A binder for this site has to satisfy a chemically mixed surface, where aromatic rings and charged groups lie close together across several loops and a stretch of helix. Covering the rings can shield them from water, but any polar group buried alongside needs a new partner. The target is a protein-tyrosine-phosphatase from Cytophagales, possibly a single domain of it.

Target sequence: MIKVLYICLGNICRSPLAEAIMRQLVEEEGLSDKFEIDSCGTAAYHIGETPDERTLANARKNGIEINHRGRQFSTLDFEQFDYLLTMDDANFRKVKALQNGKGDYKLGKLRDFDEEGIGQDVPDPYYGGPEGFQHVFDLLMRSNKALLQSLKEAHQLV

Starting design, a 68-residue minibinder: DQALVREYDRLALRAHQSLRRQGKPELAHKLGKEPEDAGVYLMTSDEQEAMIEEVREMVRAAEAEENQ

The predicted pose of the binder on its target:
Amino acid sequence: MIKVLYICLGNICRSPLAEAIMRQLVEEEGLSDKFEIDSCGTAAYHIGETPDERTLANARKNGIEINHRGRQFSTLDFEQFDYLLTMDDANFRKVKALQNGKGDYKLGKLRDFDEEGIGQDVPDPYYGGPEGFQHVFDLLMRSNKALLQSLKEAHQLV
Amino acid sequence: DQALVREYDRLALRAHQSLRRQGKPELAHKLGKEPEDAGVYLMTSDEQEAMIEEVREMVRAAEAEENQ
């Protein structure tokens, strides 16, 4: 079982969409039984909430269903997941500051798995219009495809 | 210092909730995001204490406005 956690600020725009995209990608490849996928936020602002309506609308436009309610990152996640994938540098710095020496995982930014995106962020779309939400979707889809390929190779799937 | 980071998080949440109750979700998002983008978690203890005092002022201002 490969356990993947996506992490952003509020768990309403970026990380729930990243989770839903990967869930669909692994289903399309018949790998659902090999992956456990979840998402969370570094802040508590939206615990229990459904994703942002603009994120949901963009996901539906692109054929992605999101079924998630916001939750905050917990240090227990260090022991539960193999890959901790942050959306931006701020998310990364917060999670890194919470490390406690427990668990066996890789912590990084999602876009570092995409050779054309190394070092770059998935931007926070909150203040943007529909084009900003679509840009985030495109980055997440591209990055998740690269991540899935890397995970299949690392874990000798197919 | 992790204790100071946790105090910052608690106060930021309080300000965020007050602004959302006032129907100001974009301002709530901004005030939660900007200090984290600045990297409060990597600051010295003195810098973290100064940041926490700024957040306390934001909490006071948000709640004073809510009570008008």

All structures and binding effects here are computed, and none is an experimental measurement. The starting design cannot be placed on the target with confidence. Each mutant is made from the best design so far and compared with it.

With K30R+P35V, the modelled interface improves greatly. The binder now adopts a defined pose, with both substitutions in helix 2: R30 hydrogen-bonds through its backbone to target Y127, and V35 grazes target Y45. Replacing proline restores a backbone NH and may steady the helix, though the two effects are not separated here. Both substitutions are carried forward.

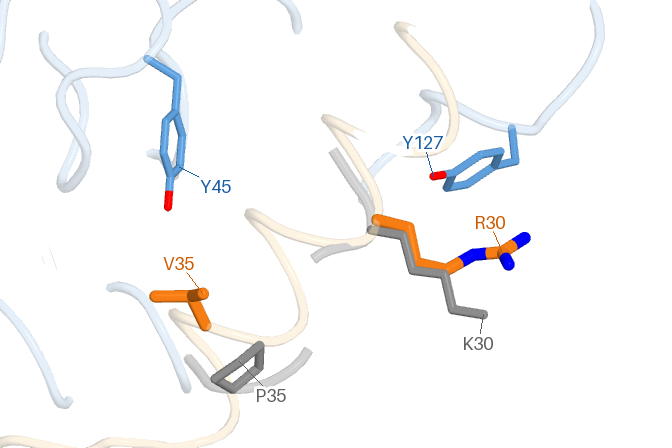
K30R+P35V beside target Y45 and Y127, with old side chains in gray, new ones in orange and target residues in blue. The close-ups each come from a single predicted structure, whose polar contacts are dashed; the text follows the consensus of the predictions, so the two can differ.

K33Q+G39L sends computed binding sharply down. In helix 2, Q33 trades lysine's faint contact with target L9 and D124 for a hydrogen bond to the aspartate. In the following loop, L39 settles against target K94, where glycine had no stable contact. Binder V40 and M43 gain contacts, while binder Y41 loses its packing on target R93 and its hydrogen bond to the target K94 backbone. The lost charge or the rearranged loop could be responsible.

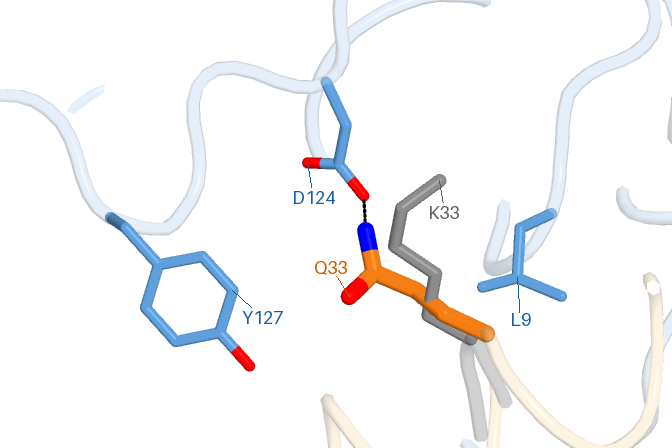
K33Q with target L9, D124 and Y127.

Predicted affinity is far lower for H29L+V35L, which has no reliable pose. Binder H29, in helix 2, normally hydrogen-bonds to target D124 while lying against target Y126 and Y127. Leucine cannot make that bond, a plausible cause, although extra bulk at position 35 may contribute.

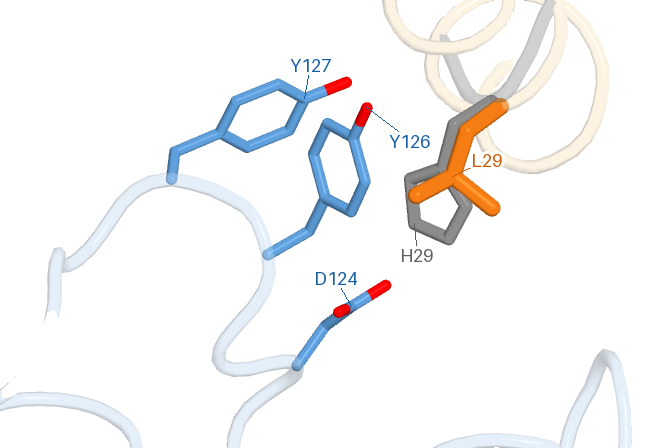
H29L with target D124, Y126 and Y127.

R20D+P25D is computed to be strongly unfavorable, and the binder's placement becomes uncertain. From helix 1, R20 hydrogen-bonds to target H46 and the target Y45 backbone and forms a salt bridge with target E49. Aspartate is much shorter and brings the same charge as that glutamate, so it probably cannot sustain the network. P25, whose backbone bonds to target Y126, is replaced at the same time.

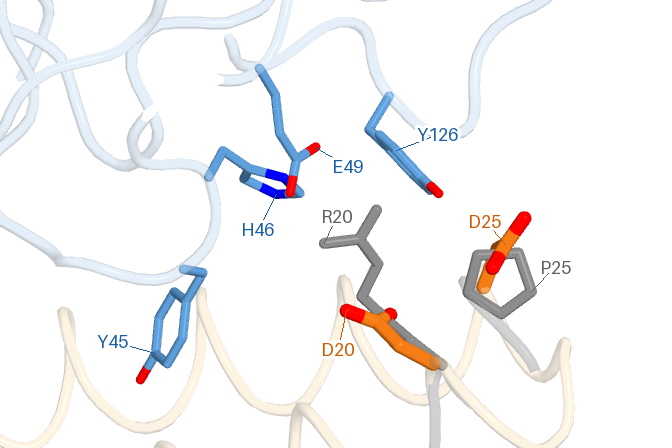
R20D+P25D laid onto the earlier design's pose, with target Y45, H46, E49 and Y126.

The P25I+Y41D mutant underperforms in silico. I25, in helix 2, loses the backbone bond to target Y126. In the loop, D41 forms a salt bridge with target R93 but gives up tyrosine's packing across target R93, K94 and A97. The hydrogen bonds from binder H29 to target D124 and binder E36 to target T42 also vanish, and these losses apparently outweigh the new contacts.

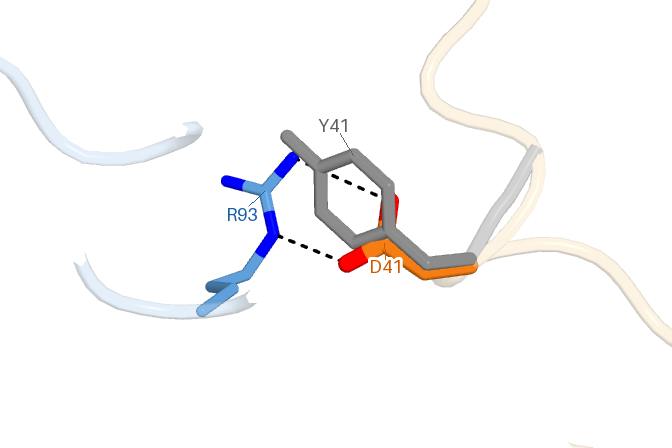
Y41D near target R93, with the old binder laid onto the new pose.

L13F+E26L leaves predicted affinity about the same, and is not kept. F13 in helix 1 covers target A44 and Y45 as leucine does. L26 in helix 2 retains glutamate's packing against target Y126 and Y127 and its backbone bond to the latter, although binder P25 loses its own backbone bond. This suggests that position 26 does not need a charge.

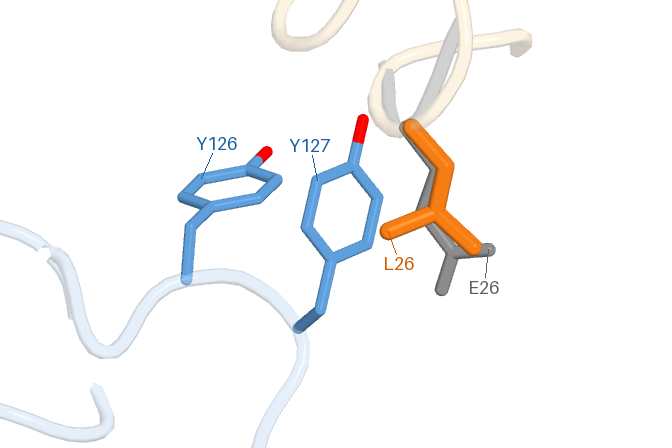
E26L with target Y126 and Y127.

For A12L+K33V, computed binding goes down. Position 12 in helix 1 still only brushes target Y45, and position 33 remains in marginal contact with target L9 and D124. The contacts do not explain the result, though removing a positive charge near an aspartate may matter.

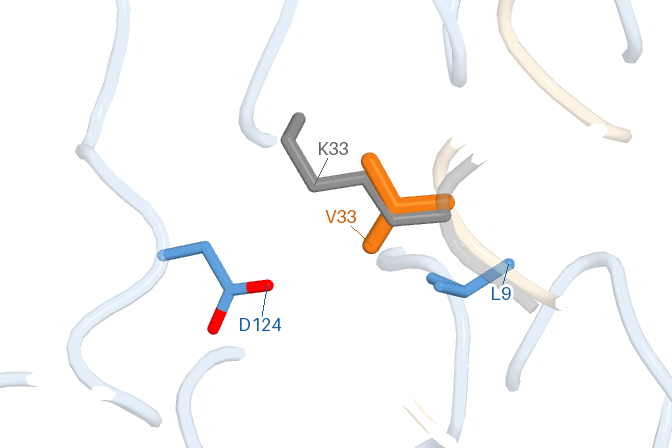
K33V with target L9 and D124.

R30I+E36Q makes the modelled interface deteriorate. I30 rests against target Y127 but lacks the earlier backbone bond. Further along helix 2, Q36 keeps the packing against target L9 and A90, while its hydrogen bond goes to target N91 instead of T42. Binder E26 also slips off target Y126. Either substitution could account for the decline.

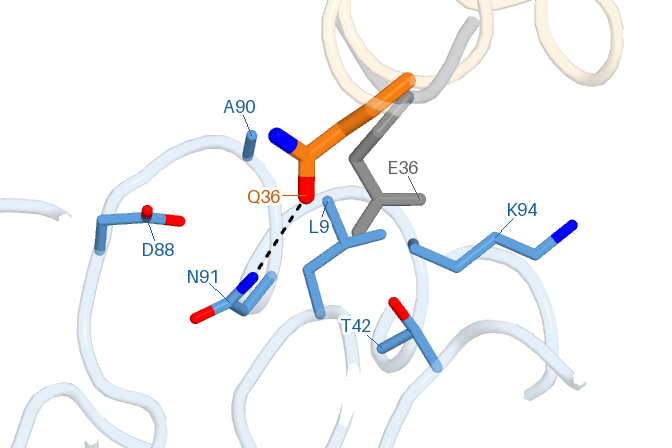
E36Q with target L9, T42, D88, A90, N91 and K94.

G32F+E36V underperforms by a wide margin in silico, with no dependable binding geometry. G32 in helix 2 lies just within reach of target L9 and Y45, where a phenyl ring may not fit. Valine at 36 cannot hydrogen-bond to target T42 as glutamate does, and may be too short to preserve the packing.

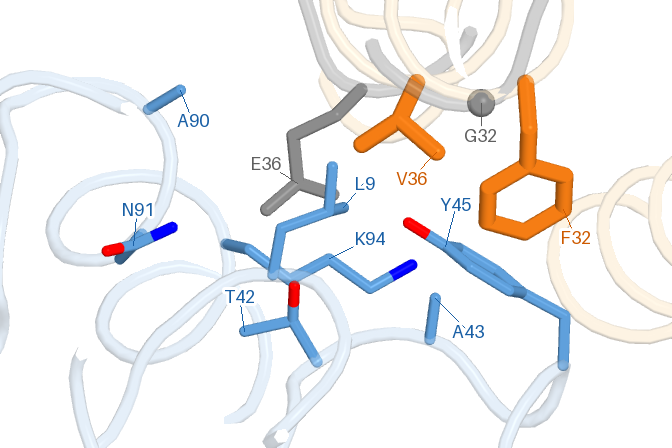
G32F+E36V with target L9, T42, A43, Y45, A90, N91 and K94.

With P25H+R30K, computed binding is essentially unchanged, and the best design so far stays. H25 maintains the backbone bond to target Y126, while K30 only skims target Y127. Since returning to lysine costs so little here, P35V is the likelier source of the earlier gain, unless H25 is compensating.

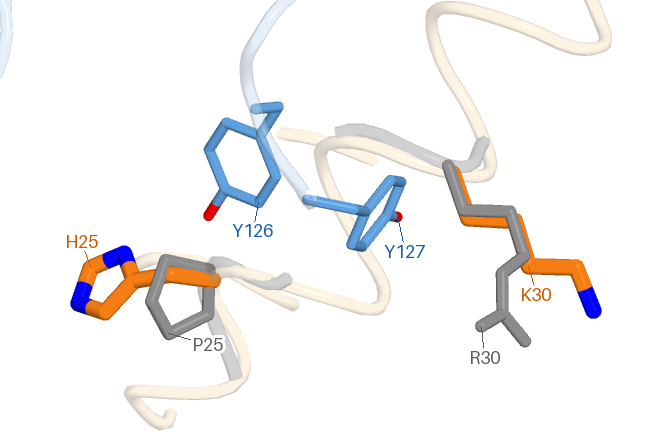
P25H+R30K with target Y126 and Y127.

Predicted affinity is higher for D37N+Y41P. N37 in helix 2, like the aspartate, makes only glancing contact with target A90 and R93. P41 retains just target A97 from tyrosine's broader footprint, but binder L42 now leans on target R93 and binder E36 gains a hydrogen bond to the target N91 backbone. Proline may shape the loop to seat its neighbors better, though the neutral N37 could also help. Both substitutions are carried forward.

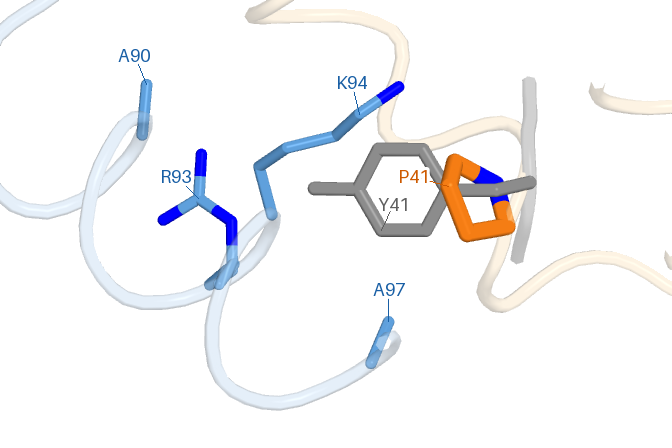
Y41P with target A90, R93, K94 and A97.

On introducing E26F+G39L, the modelled interface deteriorates severely and no clear pose remains. A rigid ring replaces the glutamate lying against target Y126 and Y127. G39 has no lasting target contact, but glycine may allow a loop conformation that leucine resists.

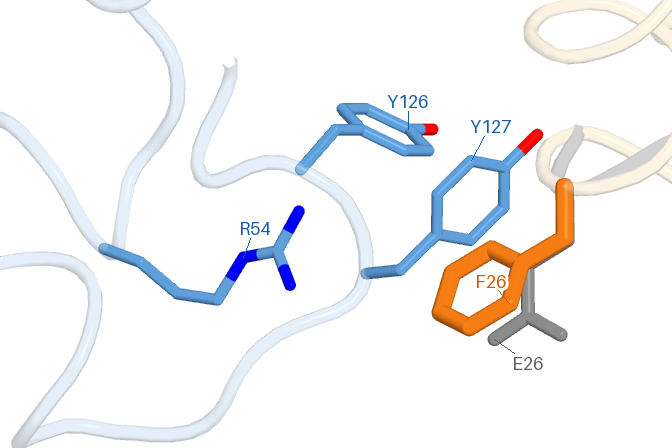
E26F with target R54, Y126 and Y127.

E26F+K33Q gives much lower predicted affinity. F26 still meets target Y126 and Y127 but loses its backbone bond. In the best design so far, K33 forms a salt bridge with target D124; Q33 instead hydrogen-bonds to target D124 and Y127, perhaps a poor exchange. Binder P25 also loses its bond to target Y126, and binder L42 leaves target R93.

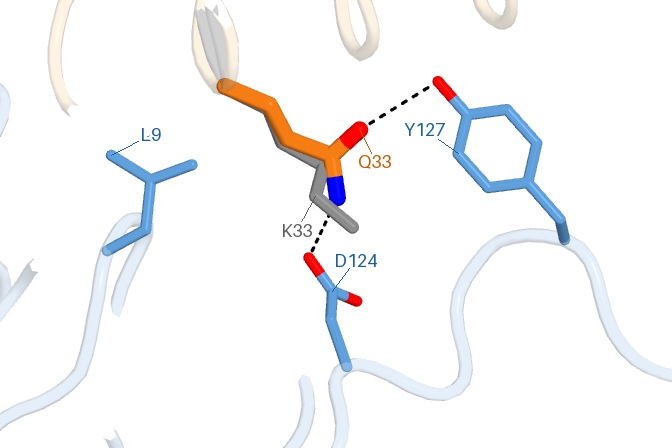
K33Q with target L9, D124 and Y127.

H16F+P25H is computed to be unfavorable. In helix 1, F16 extends histidine's packing on target Y45 to target H46, while binder R20 loses its hydrogen bond to that same H46. H25 this time lacks the backbone bond to target Y126. The added packing seemingly fails to repay the lost polar contacts.

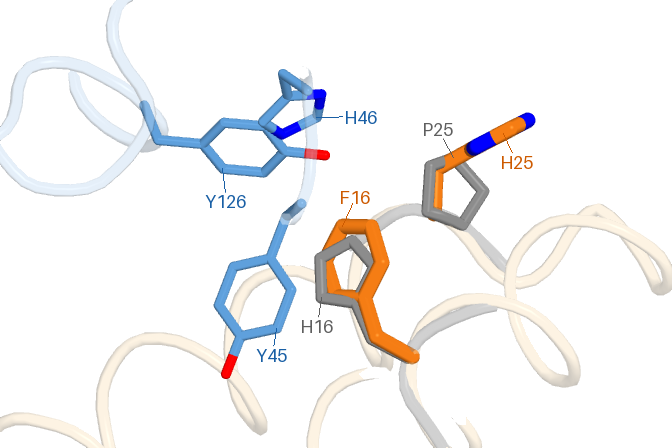
H16F+P25H with target Y45, H46 and Y126.

Computed binding goes down steeply with E26F+N37D. F26 keeps glutamate's contacts with the target tyrosines, and D37 stays at the fringe of target A90 and R93. The losses appear elsewhere: binder K33 lets go of target D124, and binder E36 of the target N91 backbone. Either substitution might shift how helix 2 sits.

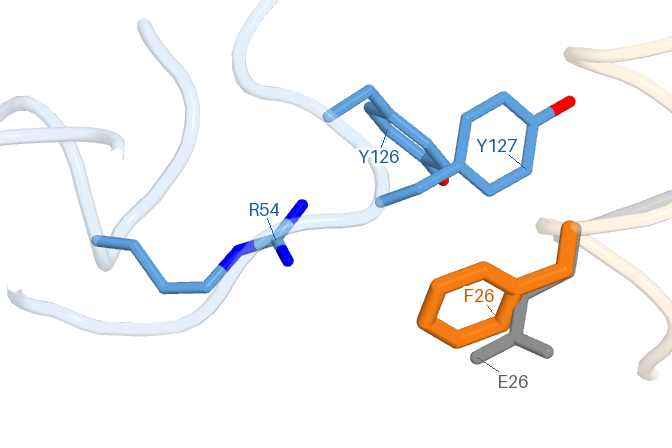
E26F with target R54, Y126 and Y127.

E26F+E47N is computed to be highly unfavorable, and the binder cannot be positioned with confidence. E47, in helix 3, has no consistent target contact. Suspicion therefore falls on the new ring beside target Y126 and Y127, although N47 could affect the binder's own fold.

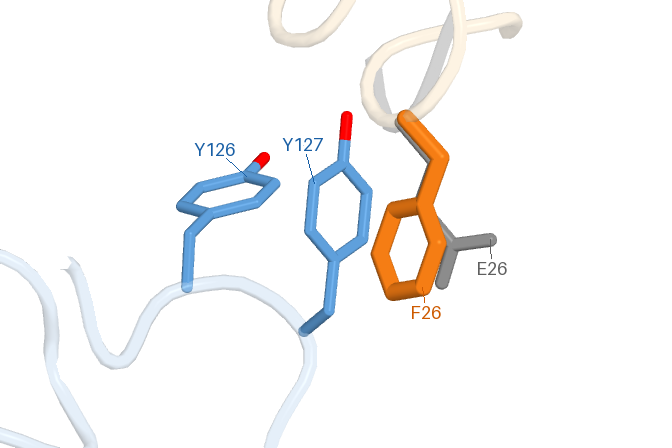
E26F with target Y126 and Y127.

E26F+E54A underperforms heavily in silico. Position 54, in helix 3, has no stable target contact before or after. F26 keeps its contacts with the target tyrosines, but neighboring P25 loses its backbone bond to target Y126. E26F is never tested alone, yet its poor showing with every partner suggests that phenylalanine fits badly here, for reasons the contacts only partly reveal.

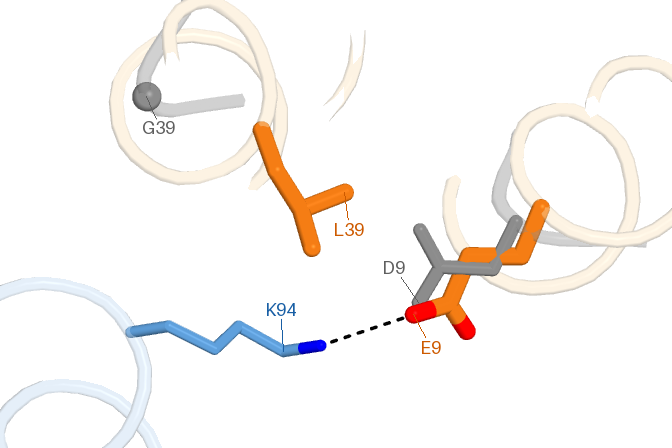
D9E+G39L with target K94.

Correction on order: the mutant D9E+G39L comes immediately before E26F+E54A, is compared with the same design, and has far lower predicted affinity. E9 in helix 1 preserves aspartate's salt bridge with target K94. L39 newly presses on that lysine, while binder P41 and L42 lose target A97 and R93, and binder L13 loses target A44. Loop distortion by leucine would fit every mutant containing G39L.

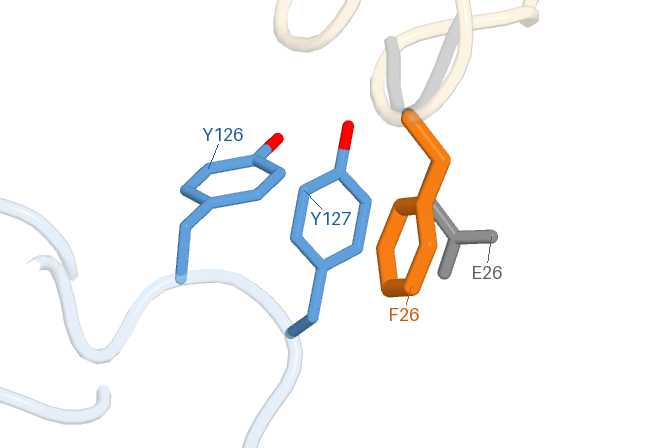
E26F, from the E26F+E54A mutant, with target Y126 and Y127.

The best design overall is K30R+P35V+D37N+Y41P, which has a confidently modelled interface and far higher predicted affinity than the start.

Final sequence: DQALVREYDRLALRAHQSLRRQGKPELAHRLGKEVENAGVPLMTSDEQEAMIEEVREMVRAAEAEENQ

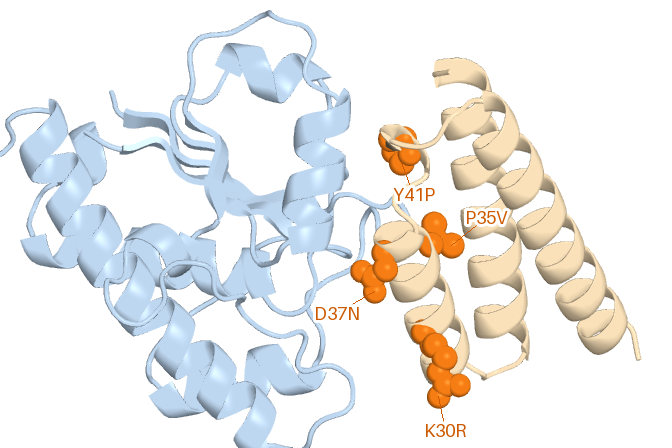
The final complex, with the target in pale blue, the binder in pale orange and side chains that differ from the start as orange spheres.

The predictions favor a binder that covers the target's tyrosines while pairing with the polar groups around them. On helix 1, that means L13 and H16 against target Y45, a long cationic R20 reaching target H46 and E49, and an acid at position 9 facing target K94. On helix 2, backbone bonds from positions 25, 26 and 30 engage target Y126 and Y127, with glutamate or apparently leucine suitable at 26. Binder H29 and K33 offer target D124 a hydrogen bond and a positive charge, and binder E36 combines packing with hydrogen bonds to target T42 and N91. Valine is favored over proline at 35, and N37 together with a loop of G39, P41 and L42 suits the target helix.

As far as paired substitutions can show, the predictions disfavor phenylalanine at 26, bulky replacements for the glycines at 32 and 39, and loss of the charges or hydrogen-bonding groups at 20, 29, 33 and 36.